User: A methionine on a helix of my target offers its side chain to a 64-residue minibinder. The target is a metazoan glutathione-specific gamma-glutamylcyclotransferase.

Target sequence: MGFNAETADSSGSVVWVFGYGSLLWKTNFPYKRKVIGFVKGYDRRFWQASVKHRGTTEMPGRVVTLVKNNEGVTWGIAFEVKPSDVPEVIAYLDKRECGGYTTQEVTFHPHDPSHREPFKVLVYIATESNPNYLGPQTIESLATRIVMSTGESGPNTEYVLELAKSMKEIAPHVPDEHLYGLSEKVKSLLRT

Starting binder: MAEELSDEAAKEMRAMIEEFPSMKSLLKYIKRFEKENKGLGVSEKIMKFLKKELKEFKKRKEAQ

Co-folded model of the target and the binder:
């Protein structure tokens, strides 16, 4: 299904993978290089329930997905995967994103003086049809769920704080009311 | 002391706790939660809330 089946052969196609969540600090697959930039038409939102990696069925966490918005811009990192590594990397990502994320091909816009031309990237998205997609929630509600949740990958708070830290490192000039507002609320709830 | 949880936040946390099938499973979760969050700074506010809710959970299960 999807992009990876036809482009996974080792015969010649480079595949770029776009990270906008945990791939930013927990990449864990081989890549040749990475490029900071953005995709258009999407917002990053903590509107996906996590019942394995960052929560449990009893105590679901919250993780990011991309939601369509014609005026939206989502920053992240594109990772270049050598043709010979593509089958292994795609198999790894399919397993890692087993919670119902689908793959899509989108146009990535590099923010790099030496790379000016947009190019296609593979992105994992949990769409509105995903059973764990919850849709809009207030920052307070999200933070409340996050501070109570832990899963196989550890505390859901770690996910939020690492994502905010990663975004400050790669795109400090880019505002993100949702992410940074959530990060600050989580920190507030953790203070003693 | 940290600021108190809002009424809406407390209600949501209480709803999450009600999903546990037993006192034993909730205790196990709270112990794991405290251990795994230690490096991130477990809030006294959150732990105080959890201790209170654990007592209330026990009362509700015993009344049933």
């Amino acid at each position: 299904m999807g992009f990876n089946a036809e482009t996974a052969d080792s015969s010649g196609s480079v595949v770029w993978v776009f990270g906008y969540g945990s791939l930013l600090w927990k990449t864990n697959f081989p890549y040749k290089r990475k490029v900071i930039g953005f995709v258009k038409g999407y917002d990053r939102r903590f509107w996906q329930a996590s019942v394995k990696h960052r929560g449990t069925t009893e105590m679901p966490g919250r993780v990011v997905t991309l939601v369509k918005n014609n005026e939206g811009v989502t920053w992240g990192i594109a990772f270049e995967v050598k043709p010979s590594d593509v089958p292994e990397v795609i198999a790894y990502l399919d397993k890692r994103e087993c919670g119902g994320y689908t793959t899509q091909e989108v146009t990535f816009h590099p923010h790099d003086p030496s790379h000016r031309e947009p190019f296609k990237v593979l992105v994992y998205i949990a769409t509105e049809s995903n059973p764990n997609y919850l849709g809009p929630q207030t920052i307070e509600s999200l933070a409340t769920r996050i501070v109570m949740s832990t899963g196989e990958s550890g505390p859901n708070t770690e996910y939020v704080l690492e994502l905010a830290k990663s975004m400050k490192e790669i795109a400090p000039h880019v505002p993100d009311e949702h992410l940074y507002g959530l990060s600050e609320k989580v920190k507030s709830l953790l203070r003693t | 002391m940290a600021e108190e949880l809002s009424d809406e936040a407390a209600k949501e946390m209480r709803a999450m706790i009600e999903e546990f099938p037993s006192m034993k499973s909730l205790l196990k979760y709270i112990k794991r939660f405290e251990k795994e969050n230690k490096g991130l700074g477990v809030s006294e506010k959150i732990m105080k809330f959890l201790k209170k809710e654990l007592k209330e959970f026990k009362k509700r299960k015993e009344a049933q």

How does the binder meet that methionine?

Model: It surrounds the target's M148 with M13, M16 and I17 from its first helix, F33 from its second and L50 from its third. All structures and binding effects here are computed predictions rather than measurements. Each step is compared with the parent, meaning the best design so far.

User: What does the swap M13F do in the binder's first helix?

Model: M13 rests against the target's T144 and M148. With phenylalanine the design ranks about level, so the parent stays. The ring keeps both partners and reaches target V147, while binder E19 gains a salt bridge to target R145. Binder I17 and N37 lose their packing, so gains and losses may cancel.

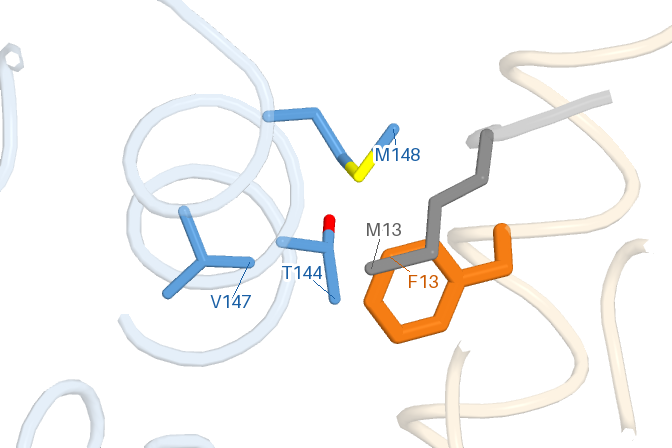
M13F beside target T144, V147 and M148, with the old side chain gray, the new one orange and target residues blue. These views use one predicted model apiece and draw its polar contacts as dashes; some don't hold up in repeat predictions, and the text doesn't count them.

User: And V42S, in the loop before the binder's third helix?

Model: V42 only grazes the target's L190. Serine ranks lower, and the binder cannot be placed reliably. So faint a contact hardly explains this; valine may help organize the binder's own loop.

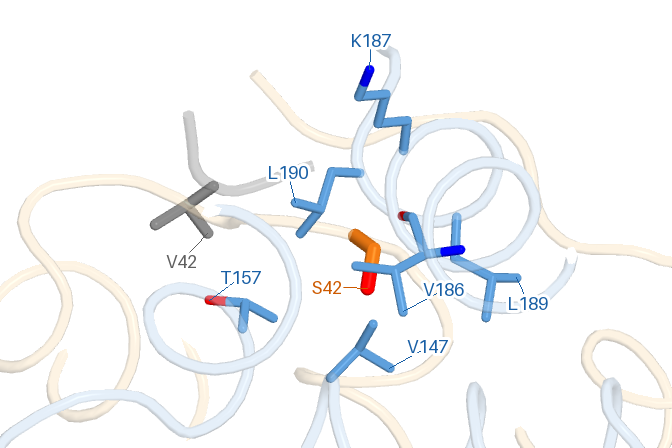
V42S laid onto the parent's pose, near target V147, T157, L189 and L190.

User: What about S6K, near the binder's N-terminus?

Model: S6, a loop residue, hydrogen-bonds to the target's E140. The variant ranks higher and becomes the parent. K6 has no steady target partner, so the contacts leave the gain unexplained, though a loose attraction to the acidic E140 is possible.

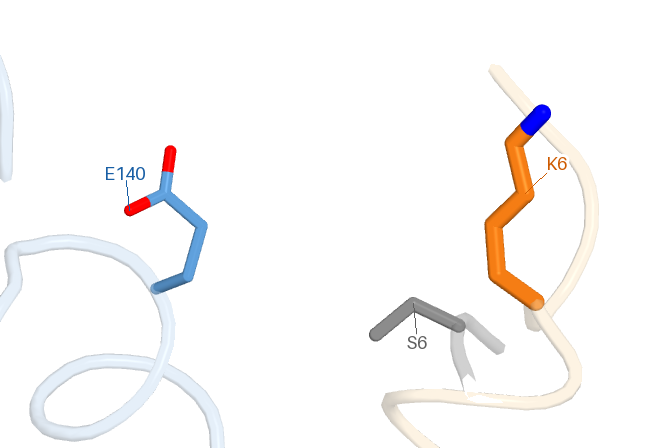
S6K with target E140.

User: How does M13L fare?

Model: Binder M13 still lies against target T144 and M148. Leucine ranks lower and is dropped. It touches the same pair, and binder E12 and E19 gain salt bridges to target R145, but binder I17, F33 and N37 lose contact with target M148, V147 and P155, respectively. The shorter, branched side chain may seat the binder less snugly.

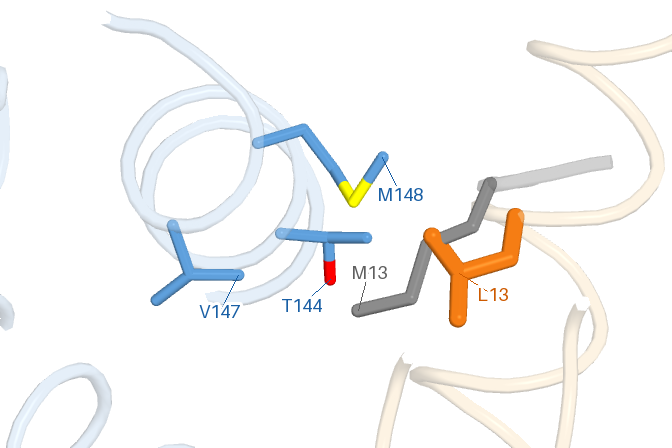
M13L with target T144, V147 and M148.

User: And M16L, a turn along the same helix?

Model: Binder M16 nestles among the target's M59, T144, R145 and M148. This step ranks lower, with no dependable pose. Methionine's flexible, unbranched chain probably fits between those residues in a way that leucine cannot, although both are hydrophobic.

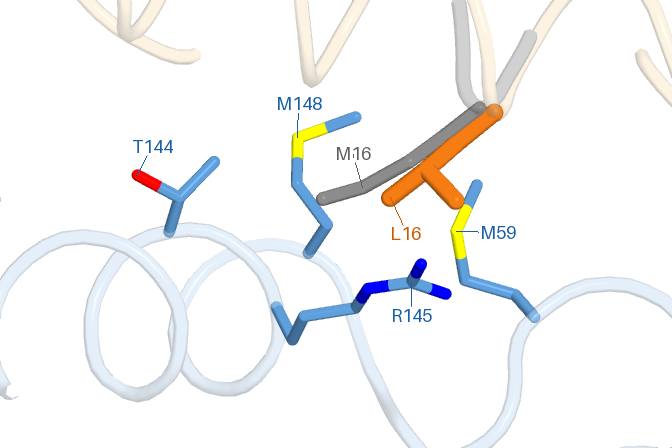
M16L among target M59, T144, R145 and M148.

User: What happens with E3K, F33R and V42E together?

Model: In the binder's loops, E3 skims target S188 and T192, and V42 skims L190. Binder F33, in the second helix, presses on target V147 and M148. The combination ranks far lower and yields no trustworthy pose. Putting charges in place of two hydrophobic side chains is a plausible cause, but no single swap can be blamed.

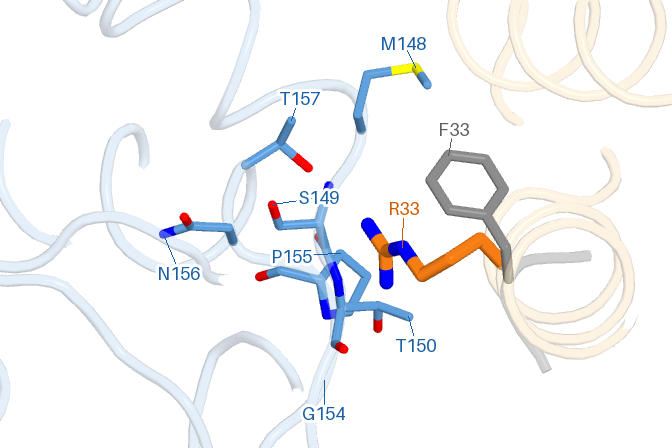
F33R laid onto the parent's pose, near target M148, T150 and P155.

User: What about E36G, in the binder's second helix?

Model: In the parent, E36 lightly touches the target's T150, G154 and P155. Glycine ranks far higher and is carried forward. G36 itself just brushes T150 and P155, while binder N37 gains a hydrogen bond to target T150 and binder F33 loses target V147. Glycine usually destabilizes a helix, but removing a long, charged side chain may let this one settle against the target's loop.

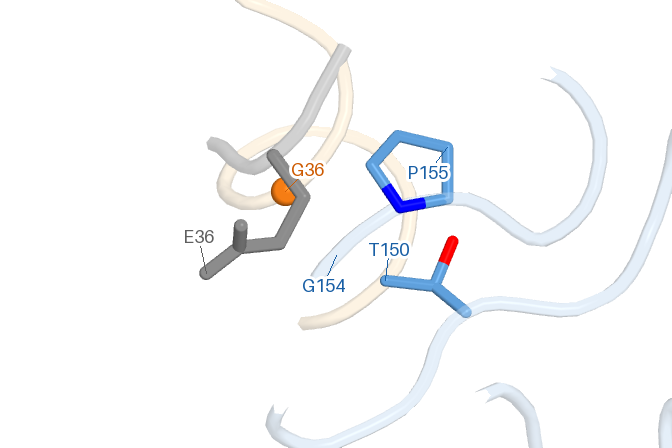
E36G beside target T150, G154 and P155.

User: How does F20R compare?

Model: F20, in the loop after the binder's first helix, leans on target E58 and M59. The design ranks far lower with arginine, and its placement becomes uncertain. Although arginine could in principle pair with E58, this patch seems to prefer a flat hydrophobic ring covering M59 and the glutamate's carbon chain.

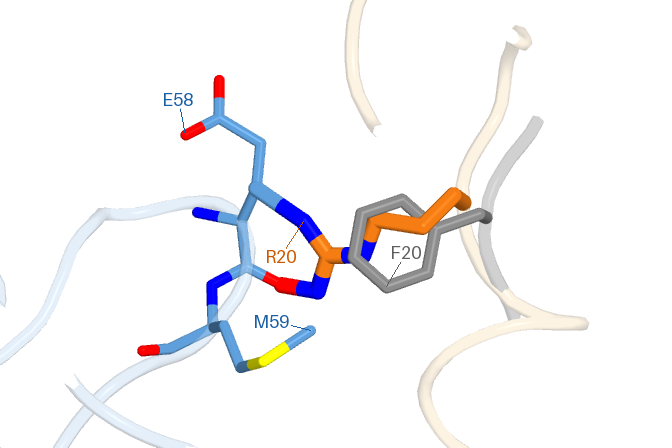
F20R with target E58 and M59.

User: And S25N, K45Y and L50I in one step?

Model: Binder S25, in the second helix, has no lasting target contact. In the third helix, K45 grazes target S188 and L189, and L50 grazes target M148. Together the swaps rank far lower, leaving no reliable pose. Those light contacts explain little. The binder's own packing may suffer, but the individual effects cannot be separated.

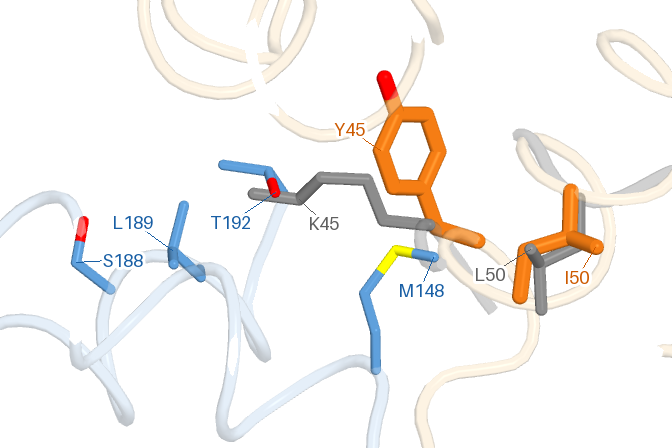
K45Y and L50I with target M148, S188, L189 and T192.

User: What do L27K, S43P and E44K do together?

Model: Binder S43, just before the third helix, sits against target L190, while L27 in the second helix and E44 in the third have no steady target partners. This variant ranks higher, and all three swaps enter the parent. P43 keeps L190, and neither lysine engages the target steadily. Binder L40 gains packing against target E158, and binder I46 against target V147. Proline may stiffen the entry to the helix, though the changed charge could matter too.

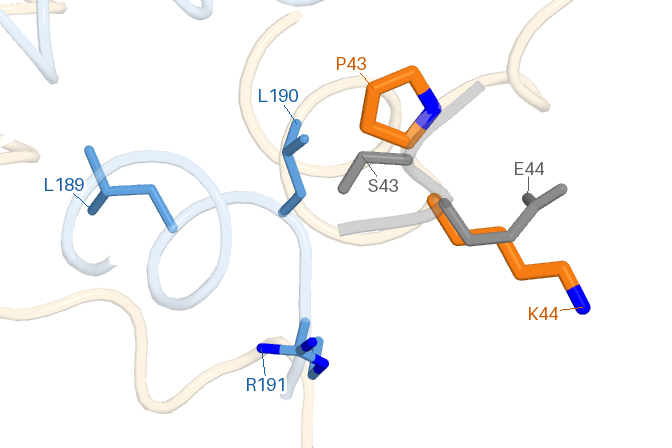
S43P and E44K near target L189, L190 and R191.

User: What about A9P, early in the binder's first helix?

Model: A9 makes glancing contact with target T144 and L189. The rank is essentially unchanged, so alanine stays. Proline packs more fully against L189. It is often tolerated in a helix's first turn, which may explain why it costs nothing evident.

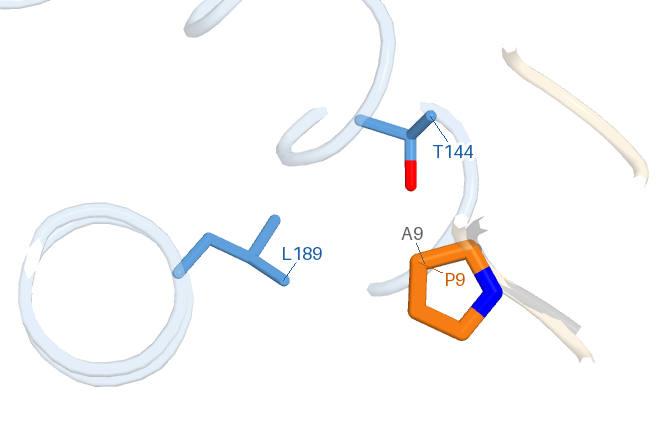
A9P with target T144 and L189.

User: And N37T, in the second helix?

Model: Binder N37 lies against the target's P155. Threonine ranks far lower. It still meets P155, and binder R32 and F33 even gain packing on target T150 and V147, respectively, so the contacts do not account for the drop. Threonine's branching near the backbone may suit this helix poorly, or asparagine's longer polar reach may matter.

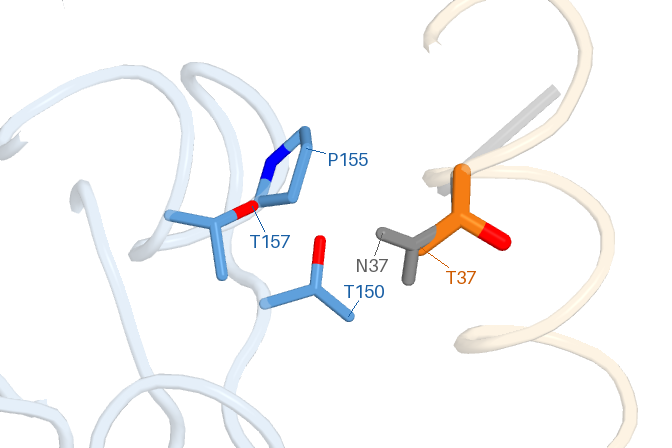
N37T near target T150, P155 and T157.

User: What does F33A do on its own?

Model: In this parent, binder F33 covers target M148. Alanine ranks lower. It holds no steady contact, and the pose shifts. Binder L5 now meets target E140, binder P43 meets target V147, and the backbone of binder L40 hydrogen-bonds to target T157. Meanwhile binder I17, L40 and I46 lose target M148, E158 and V147, respectively. The ring probably helps fix the binder's orientation.

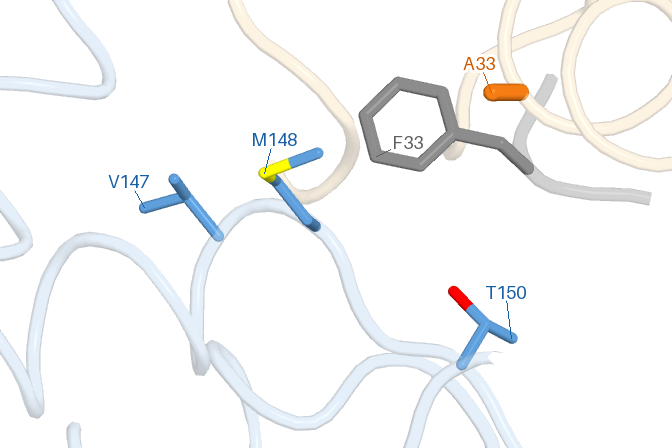
F33A beside target V147, M148 and T150.

User: How does M13L fare on the current parent?

Model: Binder M13 again starts against target T144 and M148. This time leucine ranks far lower, and no convincing pose emerges. Since phenylalanine is tolerated in the starting design, the position may need more reach than leucine offers.

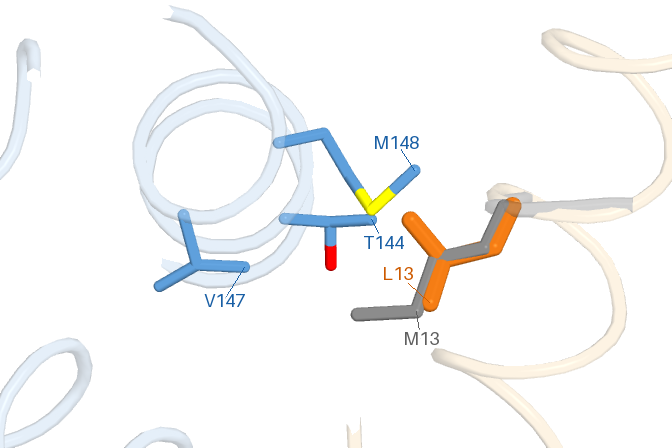
M13L alongside target T144, V147 and M148.

User: What about E12K, I17R and L40V combined?

Model: In the binder's first helix, E12 hydrogen-bonds to target S141 and packs against it and T144, while I17 touches target M148. Binder L40, in the second helix, rests on target P155 and E158. The trio ranks far lower and cannot be positioned with confidence. A reversed charge, a new charge beside M148 and a shortened hydrophobic side chain could each contribute; this step isolates none of them.

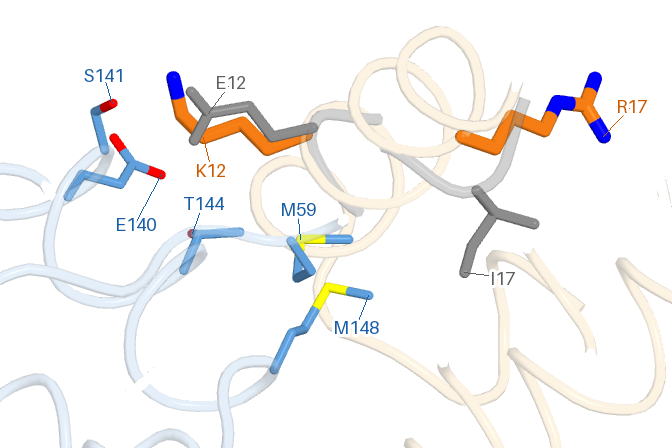
E12K and I17R with target M59, E140, S141, T144 and M148.

User: And L50F, in the third helix?

Model: Binder L50 only just reaches target M148. The variant ranks alongside the parent, which is kept. Phenylalanine packs against target M59 and M148, and binder Y29 adds contacts with target T56 and T150, including a hydrogen bond to the T150 backbone. The cost of accommodating a larger ring may offset these additions.

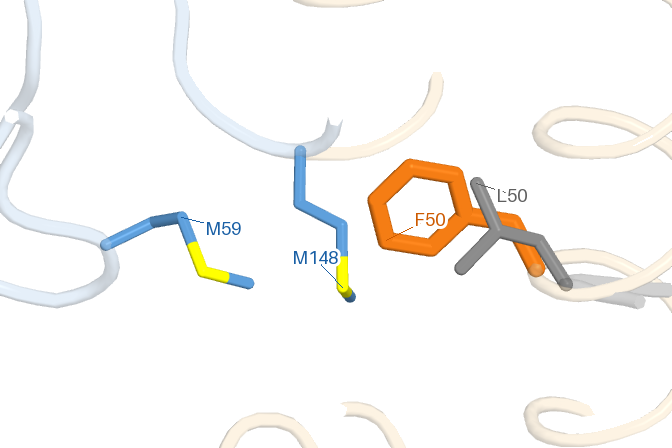
L50F with target M59 and M148.

User: What does K45E do in that helix?

Model: Binder K45 lies against the target's terminal T192. Glutamate ranks about the same and is not adopted. It keeps that packing and adds a hydrogen bond between the two backbones. Binder Y29 and R32 gain packing on target M148 and T150, while binder I17 and N37 lose target M148 and P155, respectively. The sign of the charge here seems to matter little.

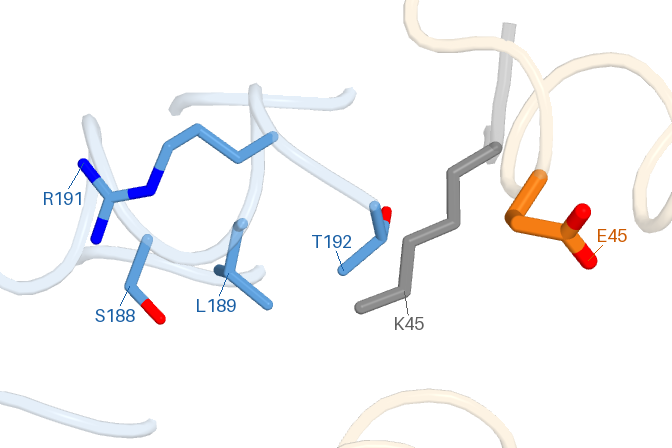
K45E near target S188, L189, R191 and T192.

User: Which design ranks highest overall?

Model: It is the parent carrying S6K, L27K, E36G, S43P and E44K. It ranks far higher than the start, and its interface is predicted with confidence.

Final binder: MAEELKDEAAKEMRAMIEEFPSMKSLKKYIKRFEKGNKGLGVPKKIMKFLKKELKEFKKRKEAQ

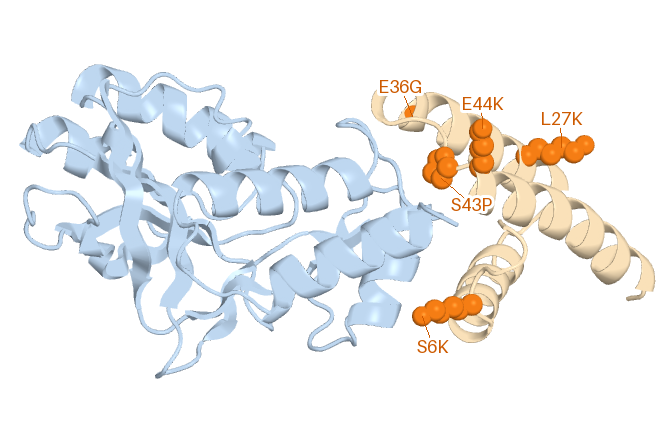
The whole final complex, with the target pale blue, the binder pale orange and side chains that differ from the start as orange spheres.

User: So what does this target want from a binder?

Model: The predictions favor a hydrophobic collar around target M148, built from binder M13, M16, I17 and F33, with binder Y29 hydrogen-bonding to the M148 backbone. Position 13 takes methionine or phenylalanine, position 16 prefers methionine, and leucine ranks lower at both. Aromatic rings are favored at 33 and at 20, which covers target E58 and M59.

Along the target's T150 to P155 loop, the predictions favor binder glycine at 36 and asparagine over threonine at 37. Binder E12, L40, P43 and I46 extend the interface to target S141, P155, L190 and V147, respectively, though none is tested alone. Lysine at binder position 6 and valine at 42 both rank higher than serine despite little direct contact, while 9, 45 and 50 each tolerate a single swap without gain.

For predicted binding, avoid trimming the collar's side chains or replacing binder F20 with arginine, and be wary of charges beside target M148, although that evidence comes only from combined swaps.